Antibody Fv variants against a Streptomyces anti-sigma regulatory factor Ser/Thr protein kinase

Target sequence: MSTKWSRAFPGLLEQVPEARYFVAALLQGWSGVDDAQLVVGELAANAVKHTRSGAPGGSFHVTVVFRDGRVRVVVADQGGGGGPRSAPSATRTRAAGGSSSWSGIPRSGAPPCP

Starting Fv, with heavy chain (HC) and light chain (LC) each numbered sequentially: VH: QVQLQQSGAELVKPGASVKLSCKASGYDFTSMSMYWVKQRPGQGLEWIGEINPSKGKTNFNEKFKSKATLTVDKSSSTAYMQLSSLTSEDSAVYYCTRGMPPSYWGQGTLVTVSA VL: DIQMTQSPASLSVSVGETVTITCRASENIRDFLAWYQQKQGKSPQLLVYAATNLADGVPSRFSGSGSGTQYSLKINSLQSEDFGSYYCQHLRITPFTFGGGTKLEIK

A model of the two together, with the target as the first chain:
């Protein structure tokens, strides 16, 4: 079973702390929450600074997927700029047309969820 | 499969303590907080508190802060809740449930406090 | 602490009716709201998470809605297996308190 949360944010740098808060509040109790906050802050700032998400009326979307101790954070942007930057310890991808993601890895090596 | 297996029913006297267990399997025990929930007969659910198994950090509903003590044993993937100074108000079913979202629940442990 | 006010406390309805259960939070909980069903003698089961998302295996006659401080669970075309108790819970900031519950009884 998985849980998925999504929220849109105005494409403003002052919304980057709000994206960090959204992720932190959602992932209370997960061992990787500090890493997730750092990563979403970086991805959101990149969306605002380097894509059309930062243009007047622009936005970015944060999606958090949680499944059995594993977390994926996706930031979707409106494109038109430089690529997003990876978190120091996490897998990162960017699809054409404006999304970036990060996956947290369980610390103890528990079996993957089916 | 994720499973939370709770210890069996307890019949205890007022003033005593009881320690309930919740054994987790099917996931990385240290990756998620464990929550504890109280339900008195015919009544609603009350959130007692949580424990982060990796560092043992706890948060409590203030109502239960002096009543409940939460611990974990990482080597056995087991969470514990000790209830102290028992009174009839503590007679309830107690559930453990895995963190956010609480989508996996133990079967519950009935505690009956009777003289 | 964030207080959750759930209404109604009980509801007597017939199979096939549509019901709505509401929860009000004492402050903005930003859609961090879950709904649970509990059958008598059983553990609670997750129905809805993040205010609007159905948990796996939950029938589509259930839906969650709302934002801010006001949230609802709707059950369309009630079935006999839907009778039981329902609870909301906020997941914004500890303590993660529950609503008082709604007992759904057959009329």
């Amino acid at each position: 079973m998985s849980t998925k949360w999504s929220r849109a944010f105005p494409g403003l740098l002052e919304q980057v702390p709000e994206a960090r808060y959204f992720v932190a509040a959602l992932l209370q109790g997960w061992s990787g929450v500090d890493d997730a906050q750092l990563v979403v802050g970086e991805l959101a700032a990149n969306a605002v600074k380097h894509t059309r998400s930062g243009a007047p009326g622009g936005s970015f979307h944060v999606t958090v997927v949680f499944r059995d101790g594993r977390v994926r954070v996706v930031v979707a942007d409106q494109g038109g700029g430089g690529g997003p930057r990876s978190a120091p310890s996490a897998t990162r991808t960017r699809a054409a047309g404006g999304s970036s993601s990060w996956s947290g890895i369980p610390r103890s090596g528990a079996p993957p969820c089916p | 499969q994720v499973q939370l297996q709770q210890s069996g029913a307890e019949l205890v006297k007022p003033g005593a303590s009881v320690k309930l267990s919740c054994k987790a399997s099917g996931y990385d025990f240290t990756s998620m907080s464990m929550y504890w929930v109280k339900q008195r007969p015919g009544q609603g659910l009350e959130w007692i508190g949580e424990i982060n198994p990796s560092k043992g950090k706890t948060n409590f509903n203030e109502k239960f802060k002096s009543k409940a003590t939460l611990t974990v044993d990482k080597s056995s993937s087991t969470a514990y809740m000790q209830l102290s100074s028992l009174t009839s108000e503590d007679s309830a079913v107690y559930y453990c449930t895995r963190g956010m979202p609480p989508s996996y629940w133990g079967q519950g442990t009935l505690v009956t406090v009777s003289a | 602490d964030i207080q959750m006010t759930q209404s109604p406390a009980s509801l007597s309805v017939s199979v096939g009716e549509t019901v709505t259960i509401t929860c009000r939070a004492s402050e903005n909980i930003r859609d961090f709201l879950a709904w649970y069903q509990q059958k008598q003698g059983k553990s609670p089961q997750l129905l809805v998470y993040a205010a609007t998302n159905l948990a796996d295996g939950v029938p589509s006659r259930f839906s969650g809605s709302g934002s801010g401080t006001q949230y609802s669970l709707k059950i369309n075309s009630l079935q006999s297996e839907d009778f039981g108790s329902y609870y909301c819970q906020h997941l914004r900031i500890t303590p993660f308190t529950f609503g008082g519950g709604t007992k759904l009884e057959i009329k």

All structures here are computer models, and every effect on binding is predicted from them rather than measured.

1. Is binding lost with LC R92Y? In the parent sequence, Arg92 of CDR-L3 lies against target Tyr21. Prediction: Yes, binding declines. The variant cannot be placed reliably on the target, so there are no contacts to explain the loss. Arg92 stays.

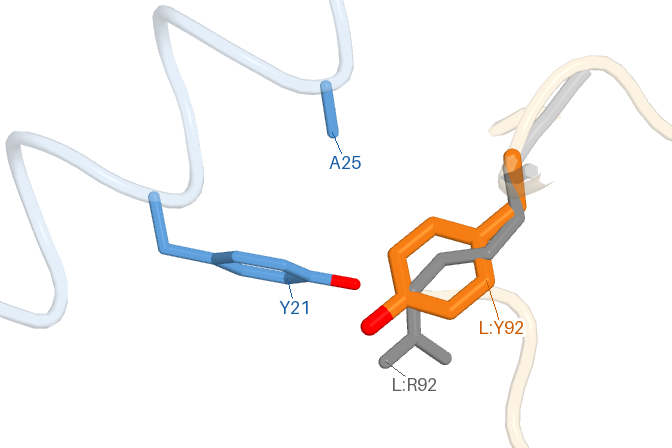
LC R92Y overlaid on the parent's pose near target Tyr21 and Ala25, with old side chains gray, new ones orange and target residues blue. These views use one predicted model apiece and draw its polar contacts as dashes; the text follows the consensus of the predictions, so the two can differ.

2. True or false: the HC P101H plus LC A50Y variant would outperform the parent sequence in binding the target. Pro101 of CDR-H3 only grazes target Thr3 and Phe66, while Ala50 of CDR-L2 touches target Trp5. Prediction: True, it would outperform it. His101 meets target Trp5 and Leu26. Tyr50 hydrogen-bonds to target Arg7 and contacts Phe22, Ala25 and Leu26. Either ring could help by covering nonpolar surface, and both edits are carried forward.

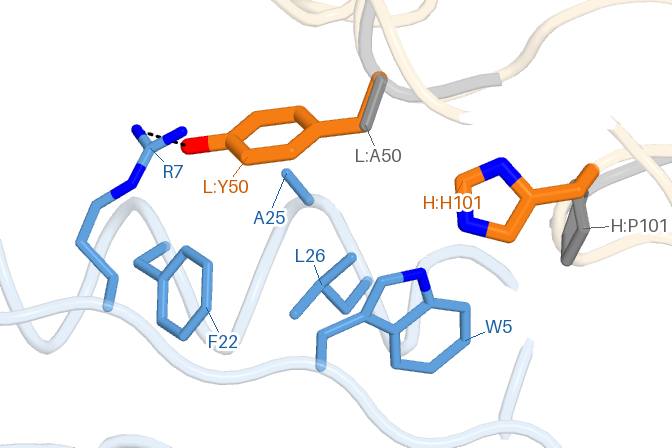
LC A50Y and HC P101H near target Trp5, Arg7 and Leu26, with the earlier binder overlaid on the variant's pose.

3. Does the HC M32F plus HC G99A variant weaken or strengthen the association with the target? Met32 of CDR-H1 touches target Gly29, Trp30 and Phe66, and Gly99 of CDR-H3 skims target Gln28. Prediction: It strengthens it. Phe32 rests on target Trp30 and Ala99 on target Gly29, while HC Met100 trades Gln28 for Trp30. Aromatic packing and a methyl group snug against the loop are both plausible contributors. Both edits join the parent sequence.

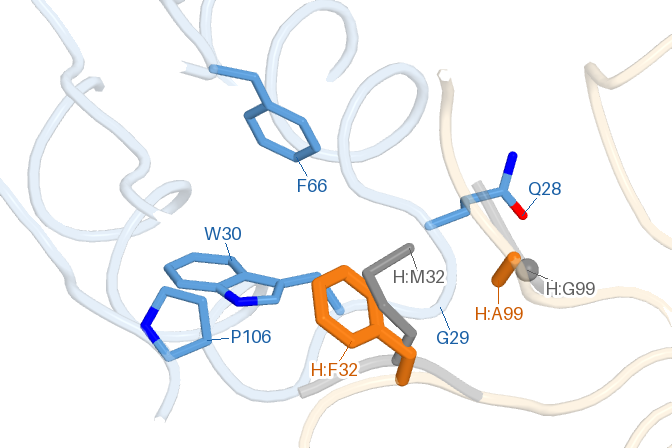
HC M32F and G99A beside target Gln28, Gly29, Trp30 and Phe66.

4. So if I introduce HC F32N and LC F32M, does binding go down? HC Phe32 sits on target Trp30, and LC Phe32, in CDR-L1, covers the target helix at Tyr21, Ala25 and Leu26. Prediction: Yes, it drops. Asn32 leaves Trp30 and just brushes target Gly29, while Met32 keeps Tyr21 and Ala25 but misses Leu26. Losing either flat, hydrophobic ring could be responsible, and neither edit is kept.

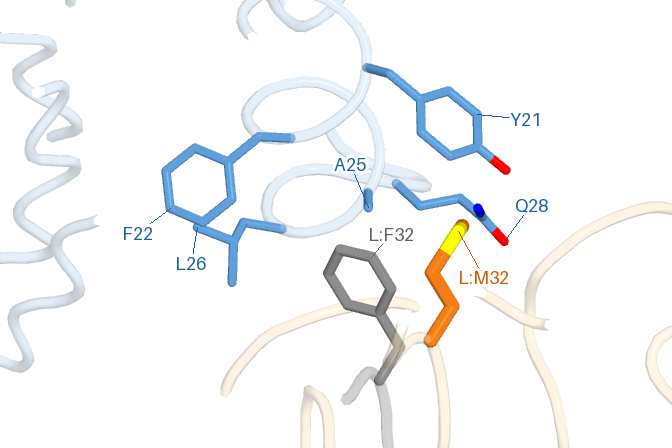
LC F32M beside target Tyr21, Ala25 and Leu26.

5. Is binding lost with HC S31D and HC M100G? Ser31 of CDR-H1 shares a backbone hydrogen bond with target Ser31 and touches target Pro106. Met100 of CDR-H3 nestles among target Leu27, Trp30 and Phe66. Prediction: Yes, binding declines. Asp31 adds a hydrogen bond to target Ser31, and Gly100 bonds to target Gln28 through the backbone. These may not repay the lost methionine packing, though the aspartate's charge could also carry a cost. The parent sequence stands.

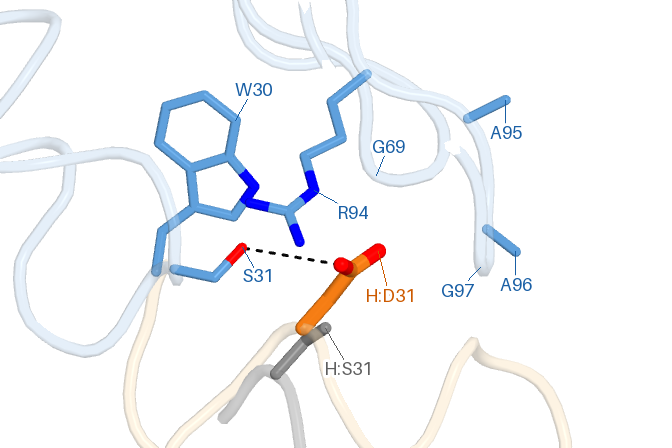
HC S31D near target Trp30, Ser31, Ala96 and Gly97.

6. True or false: the HC M100A plus HC H101K variant would outperform the parent sequence. Met100 contacts target Leu27, Trp30 and Phe66, while His101 in this model only skims target Thr3 and Phe66. Prediction: False, it would underperform by a wide margin. Ala100 makes a backbone hydrogen bond with target Gln28 but loses the hydrophobic contacts. Lys101 hovers by target Ala25, Leu26 and Phe66, which offer its charge no partner. Both changes may hurt, and both are dropped.

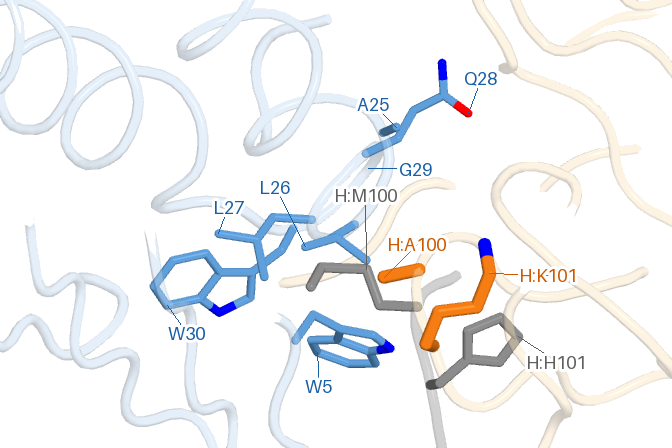
HC M100A and H101K near target Ala25, Leu26, Leu27 and Trp30.

7. Does the LC F96S variant weaken or strengthen the association? Phe96 of CDR-L3 leans against target Gln28. Prediction: It weakens it. Serine hardly reaches Gln28, and the backbone hydrogen bond from LC Leu91 to that residue disappears. The ring probably helps hold the glutamine in position, so Phe96 remains.

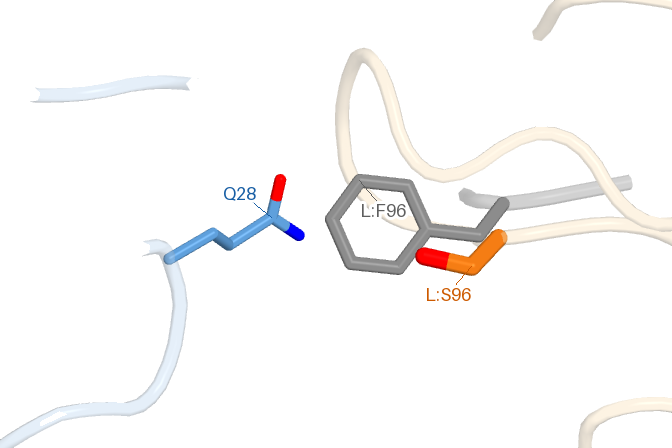
LC F96S beside target Gln28.

8. So if I introduce HC M100F, does binding go down? Met100 occupies the patch formed by target Leu27, Trp30 and Phe66. Prediction: Yes, it drops. Phe100 keeps those partners, adds target Trp5 and Leu26, and forms a backbone hydrogen bond with Gln28. These contacts do not explain the decline, although flexible methionine may fit more comfortably than a rigid ring. Met100 is retained.

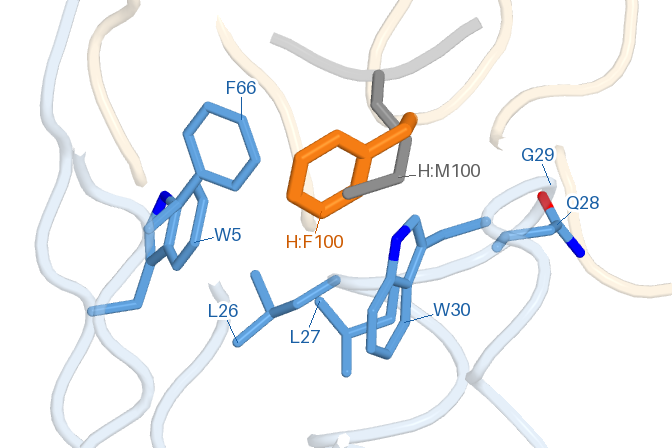
HC M100F among target Trp5, Leu26, Leu27, Trp30 and Phe66.

9. Is binding lost with HC A99H? Ala99 fits against target Gly29. Prediction: Yes, binding declines. Despite its size, histidine makes only glancing contact with target Gln28 and Gly29, and LC framework residue Tyr49 loses target Thr3. The space beside this loop is probably too tight for a ring, and Ala99 stays.

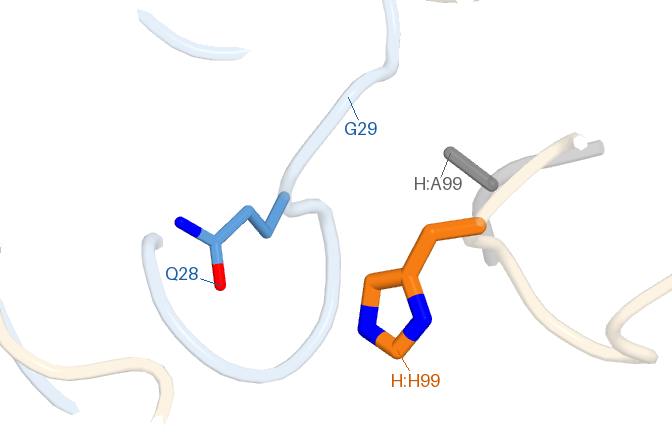
HC A99H beside target Gln28 and Gly29.

10. True or false: the HC S31D plus HC F32A variant would outperform the parent sequence. HC Ser31 pairs with the backbone of target Ser31 and touches Pro106, while Phe32 lies on target Trp30. Prediction: False, it would fall far behind. No dependable binding arrangement emerges. Removing the ring may cost CDR-H1 an anchor, but the added charge cannot be ruled out as a cause. Neither edit is adopted.

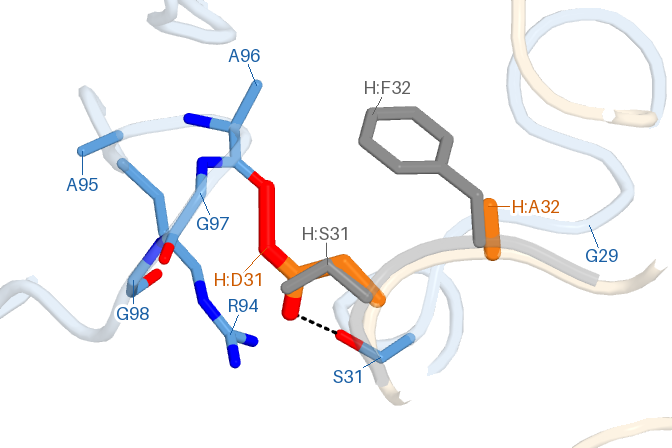
HC S31D and F32A near target Gly29, Ser31, Ala96 and Gly97.

11. Does the LC Y50A variant weaken or strengthen the association? Tyr50 touches target Trp5 and Phe22 and hydrogen-bonds to target Arg7. Prediction: It strengthens it. Ala50 settles against target Ala25 and Leu26. Nearby, LC Tyr49 gains a hydrogen bond to target Trp5, HC His101 regains Trp5, and LC Phe32 reaches target Ala24. A small residue apparently lets its neighbors seat better, which suggests that histidine supplied the gain in variant 2. Ala50 is carried forward.

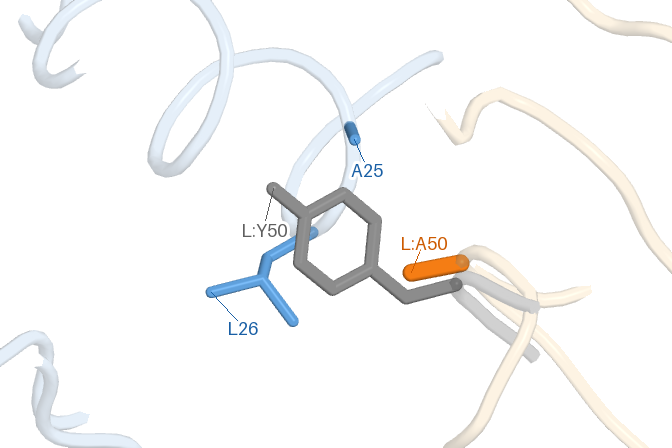
LC Y50A near target Ala25 and Leu26, with the earlier binder overlaid on the variant's pose.

12. So if I introduce LC R30N and LC F32L, does binding go down? Arg30 of CDR-L1 forms a salt bridge with target Glu18 and touches Tyr21, while Phe32 covers target Ala24 and Ala25. Prediction: Yes, it drops sharply. Asn30 has no salt bridge and only brushes target Arg7 and Tyr21, and Leu32 shifts to Ala25 and Leu26. Hydrogen bonds from HC Met100 to target Gln28 and LC Tyr49 to target Trp5 also vanish. Losing either the charge or the ring may unsettle the fit, and both edits are discarded.

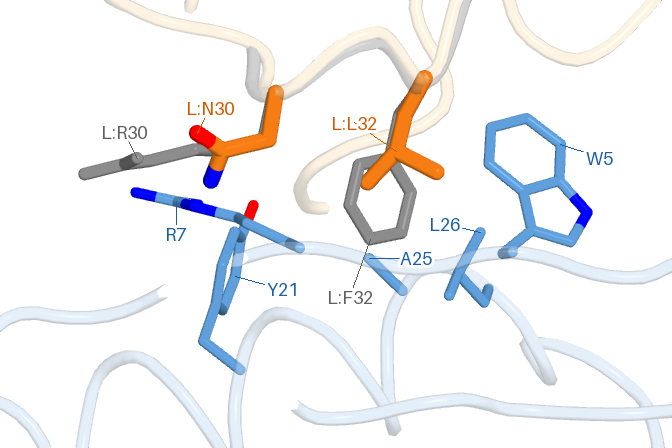
LC F32L and R30N near target Tyr21, Ala25 and Leu26, with the earlier binder overlaid on the variant's pose.

13. Is binding lost with LC R92G? Arg92 now makes only faint contact with target Tyr21 and Gln28. Prediction: Yes, binding declines. Gly92 gains a backbone hydrogen bond to target Gln28, but it offers Tyr21 no side chain and may loosen CDR-L3. The parent sequence is unchanged.

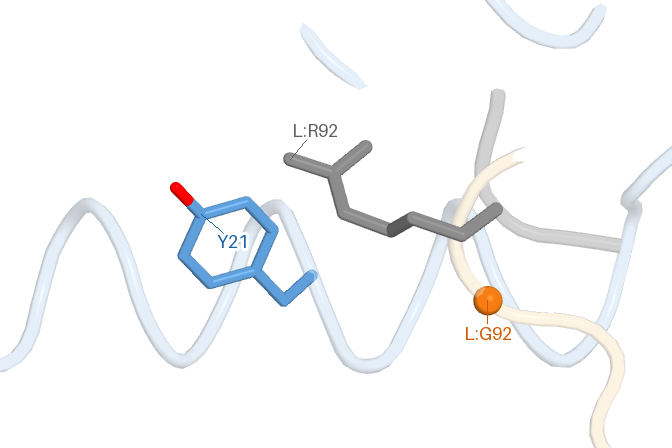
LC R92G near target Tyr21.

14. True or false: the LC R92Y variant would outperform the current parent sequence. Arg92 still sits at the fringe of target Tyr21 and Gln28. Prediction: True, it would outperform it. Tyr92 and LC Phe32 both engage target Tyr21, an aromatic cluster that seems to outweigh the loss of the salt bridge from LC Arg30 to target Glu18. The same edit did worse in variant 1, so its benefit apparently depends on the HC edits made since. Tyr92 is carried forward.

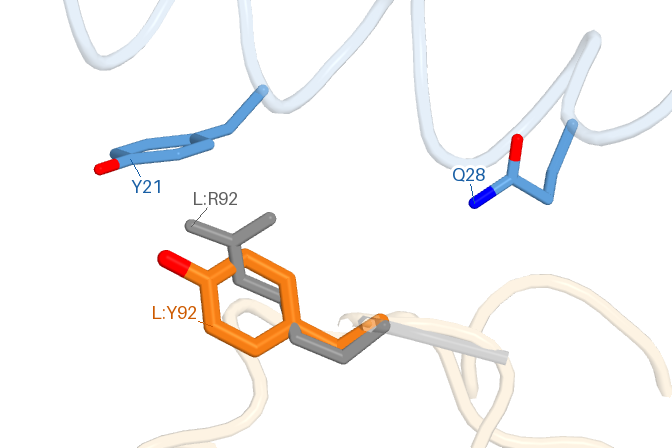
LC R92Y beside target Tyr21 and Gln28.

15. Does the HC A99V variant weaken or strengthen the association? Alanine's methyl group rests on target Gly29. Prediction: It weakens it. Val99 contacts target Gln28 instead. That glutamine gains a hydrogen bond with HC Tyr35 but loses those with the backbones of HC Met100 and LC Leu91. As with histidine, extra bulk probably disturbs the fit against the loop, and Ala99 is kept.

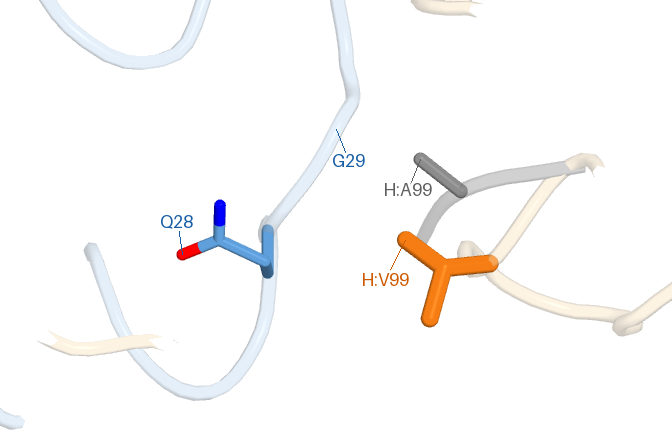
HC A99V beside target Gln28 and Gly29.

16. So if I introduce LC F32Y and LC Y92R, does binding go down? Phe32 spans target Tyr21, Ala24, Ala25 and Gln28, and Tyr92 lies against Tyr21. Prediction: Yes, it drops. Tyr32 keeps the same partners, but Arg92 scarcely engages Tyr21, and the return of LC Arg30's salt bridge to target Glu18 does not compensate. Undoing variant 14 could account for the decline, leaving the effect of Tyr32 uncertain. Neither edit is kept.

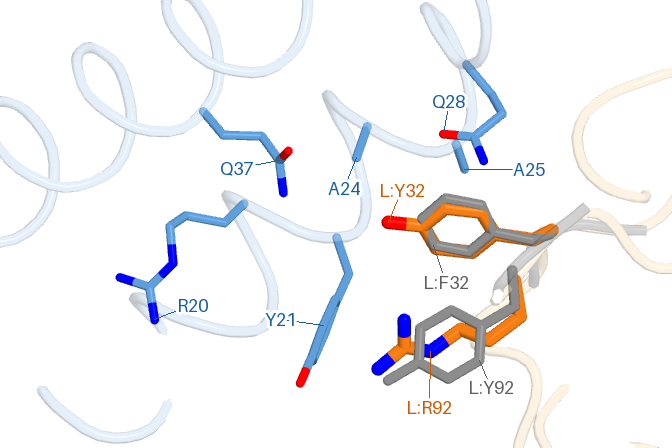
LC F32Y and Y92R near target Tyr21, Ala24, Ala25 and Gln28.

17. Is binding lost with HC D28N? Asp28 of CDR-H1 just grazes target Gly97. Prediction: No, it's roughly preserved. Asn28 is similarly loose beside target Pro106, Arg107 and Ser108, so the charge seems to matter little at this edge. With no clear gain, Asp28 stays.

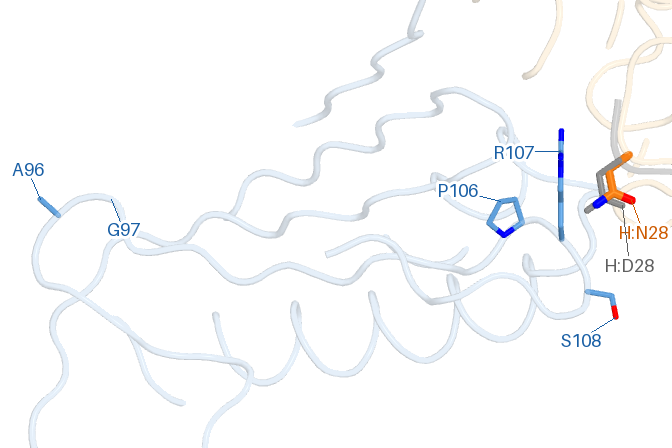
HC D28N near target Gly97, Pro106, Arg107 and Ser108.

18. True or false: the LC F32I variant would outperform the parent sequence. Phe32 lies across target Tyr21, Ala24, Ala25 and Gln28. Prediction: False, it would underperform badly. Ile32 reaches only target Ala25 and Leu26. The Glu18 salt bridge returns, but hydrogen bonds from HC His101 to target Leu26 and LC Leu91 to target Gln28 are lost. A branched side chain apparently cannot replace the broad, flat ring, consistent with the leucine and methionine variants. Phe32 remains.

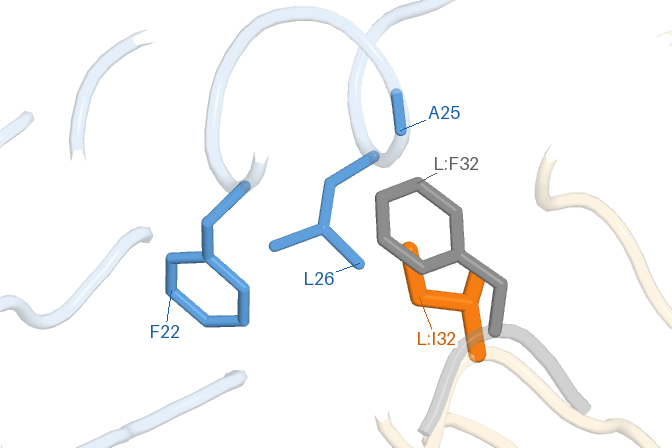
LC F32I near target Phe22, Ala25 and Leu26, with the earlier binder overlaid on the variant's pose.

The best design overall is variant 14, which carries HC M32F, G99A and P101H and LC R92Y. Its interface is modelled with confidence, and it is predicted to bind far better than the starting Fv.

Final sequence: VH: QVQLQQSGAELVKPGASVKLSCKASGYDFTSFSMYWVKQRPGQGLEWIGEINPSKGKTNFNEKFKSKATLTVDKSSSTAYMQLSSLTSEDSAVYYCTRAMHPSYWGQGTLVTVSA VL: DIQMTQSPASLSVSVGETVTITCRASENIRDFLAWYQQKQGKSPQLLVYAATNLADGVPSRFSGSGSGTQYSLKINSLQSEDFGSYYCQHLYITPFTFGGGTKLEIK

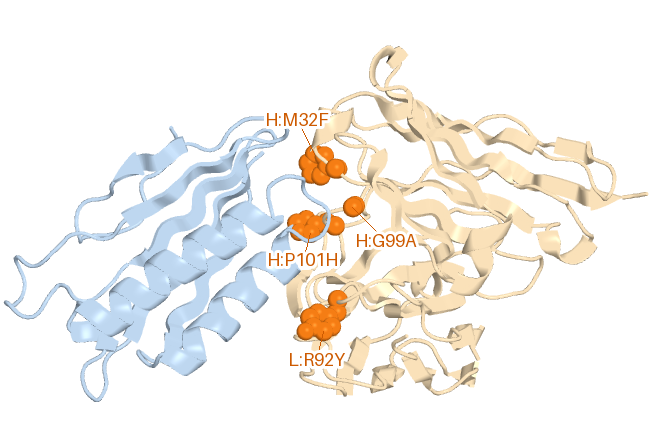
The final complex, with the target pale blue, the binder pale orange and side chains that differ from the start as orange spheres.

Along the target helix, the predictions favor aromatic rings: LC Phe32 across Tyr21, Ala24 and Ala25, joined in this background by LC Tyr92 on Tyr21. They favor a small alanine at LC 50, leaving LC Tyr49 and HC His101 to meet target Trp5, with the histidine also hydrogen-bonding to the backbone of target Leu26.

At target Leu27, Trp30 and Phe66, they favor flexible, hydrophobic HC Met100, with HC Phe32 alongside, although the HC 32 and 101 choices were only tested in pairs of edits. The target loop from Gln28 to Ser31 is held by backbone hydrogen bonds from HC Ser31, Ser33 and Met100 and LC Leu91. It is best matched by a small HC Ala99 against Gly29 and the ring of LC Phe96 near Gln28.

The predictions argue against extra bulk at HC 99 or LC 50, a ring or a very small residue at HC 100, and nonaromatic residues at position 32 of either chain. They also discourage giving up close hydrophobic packing for an extra hydrogen bond or the salt bridge to target Glu18.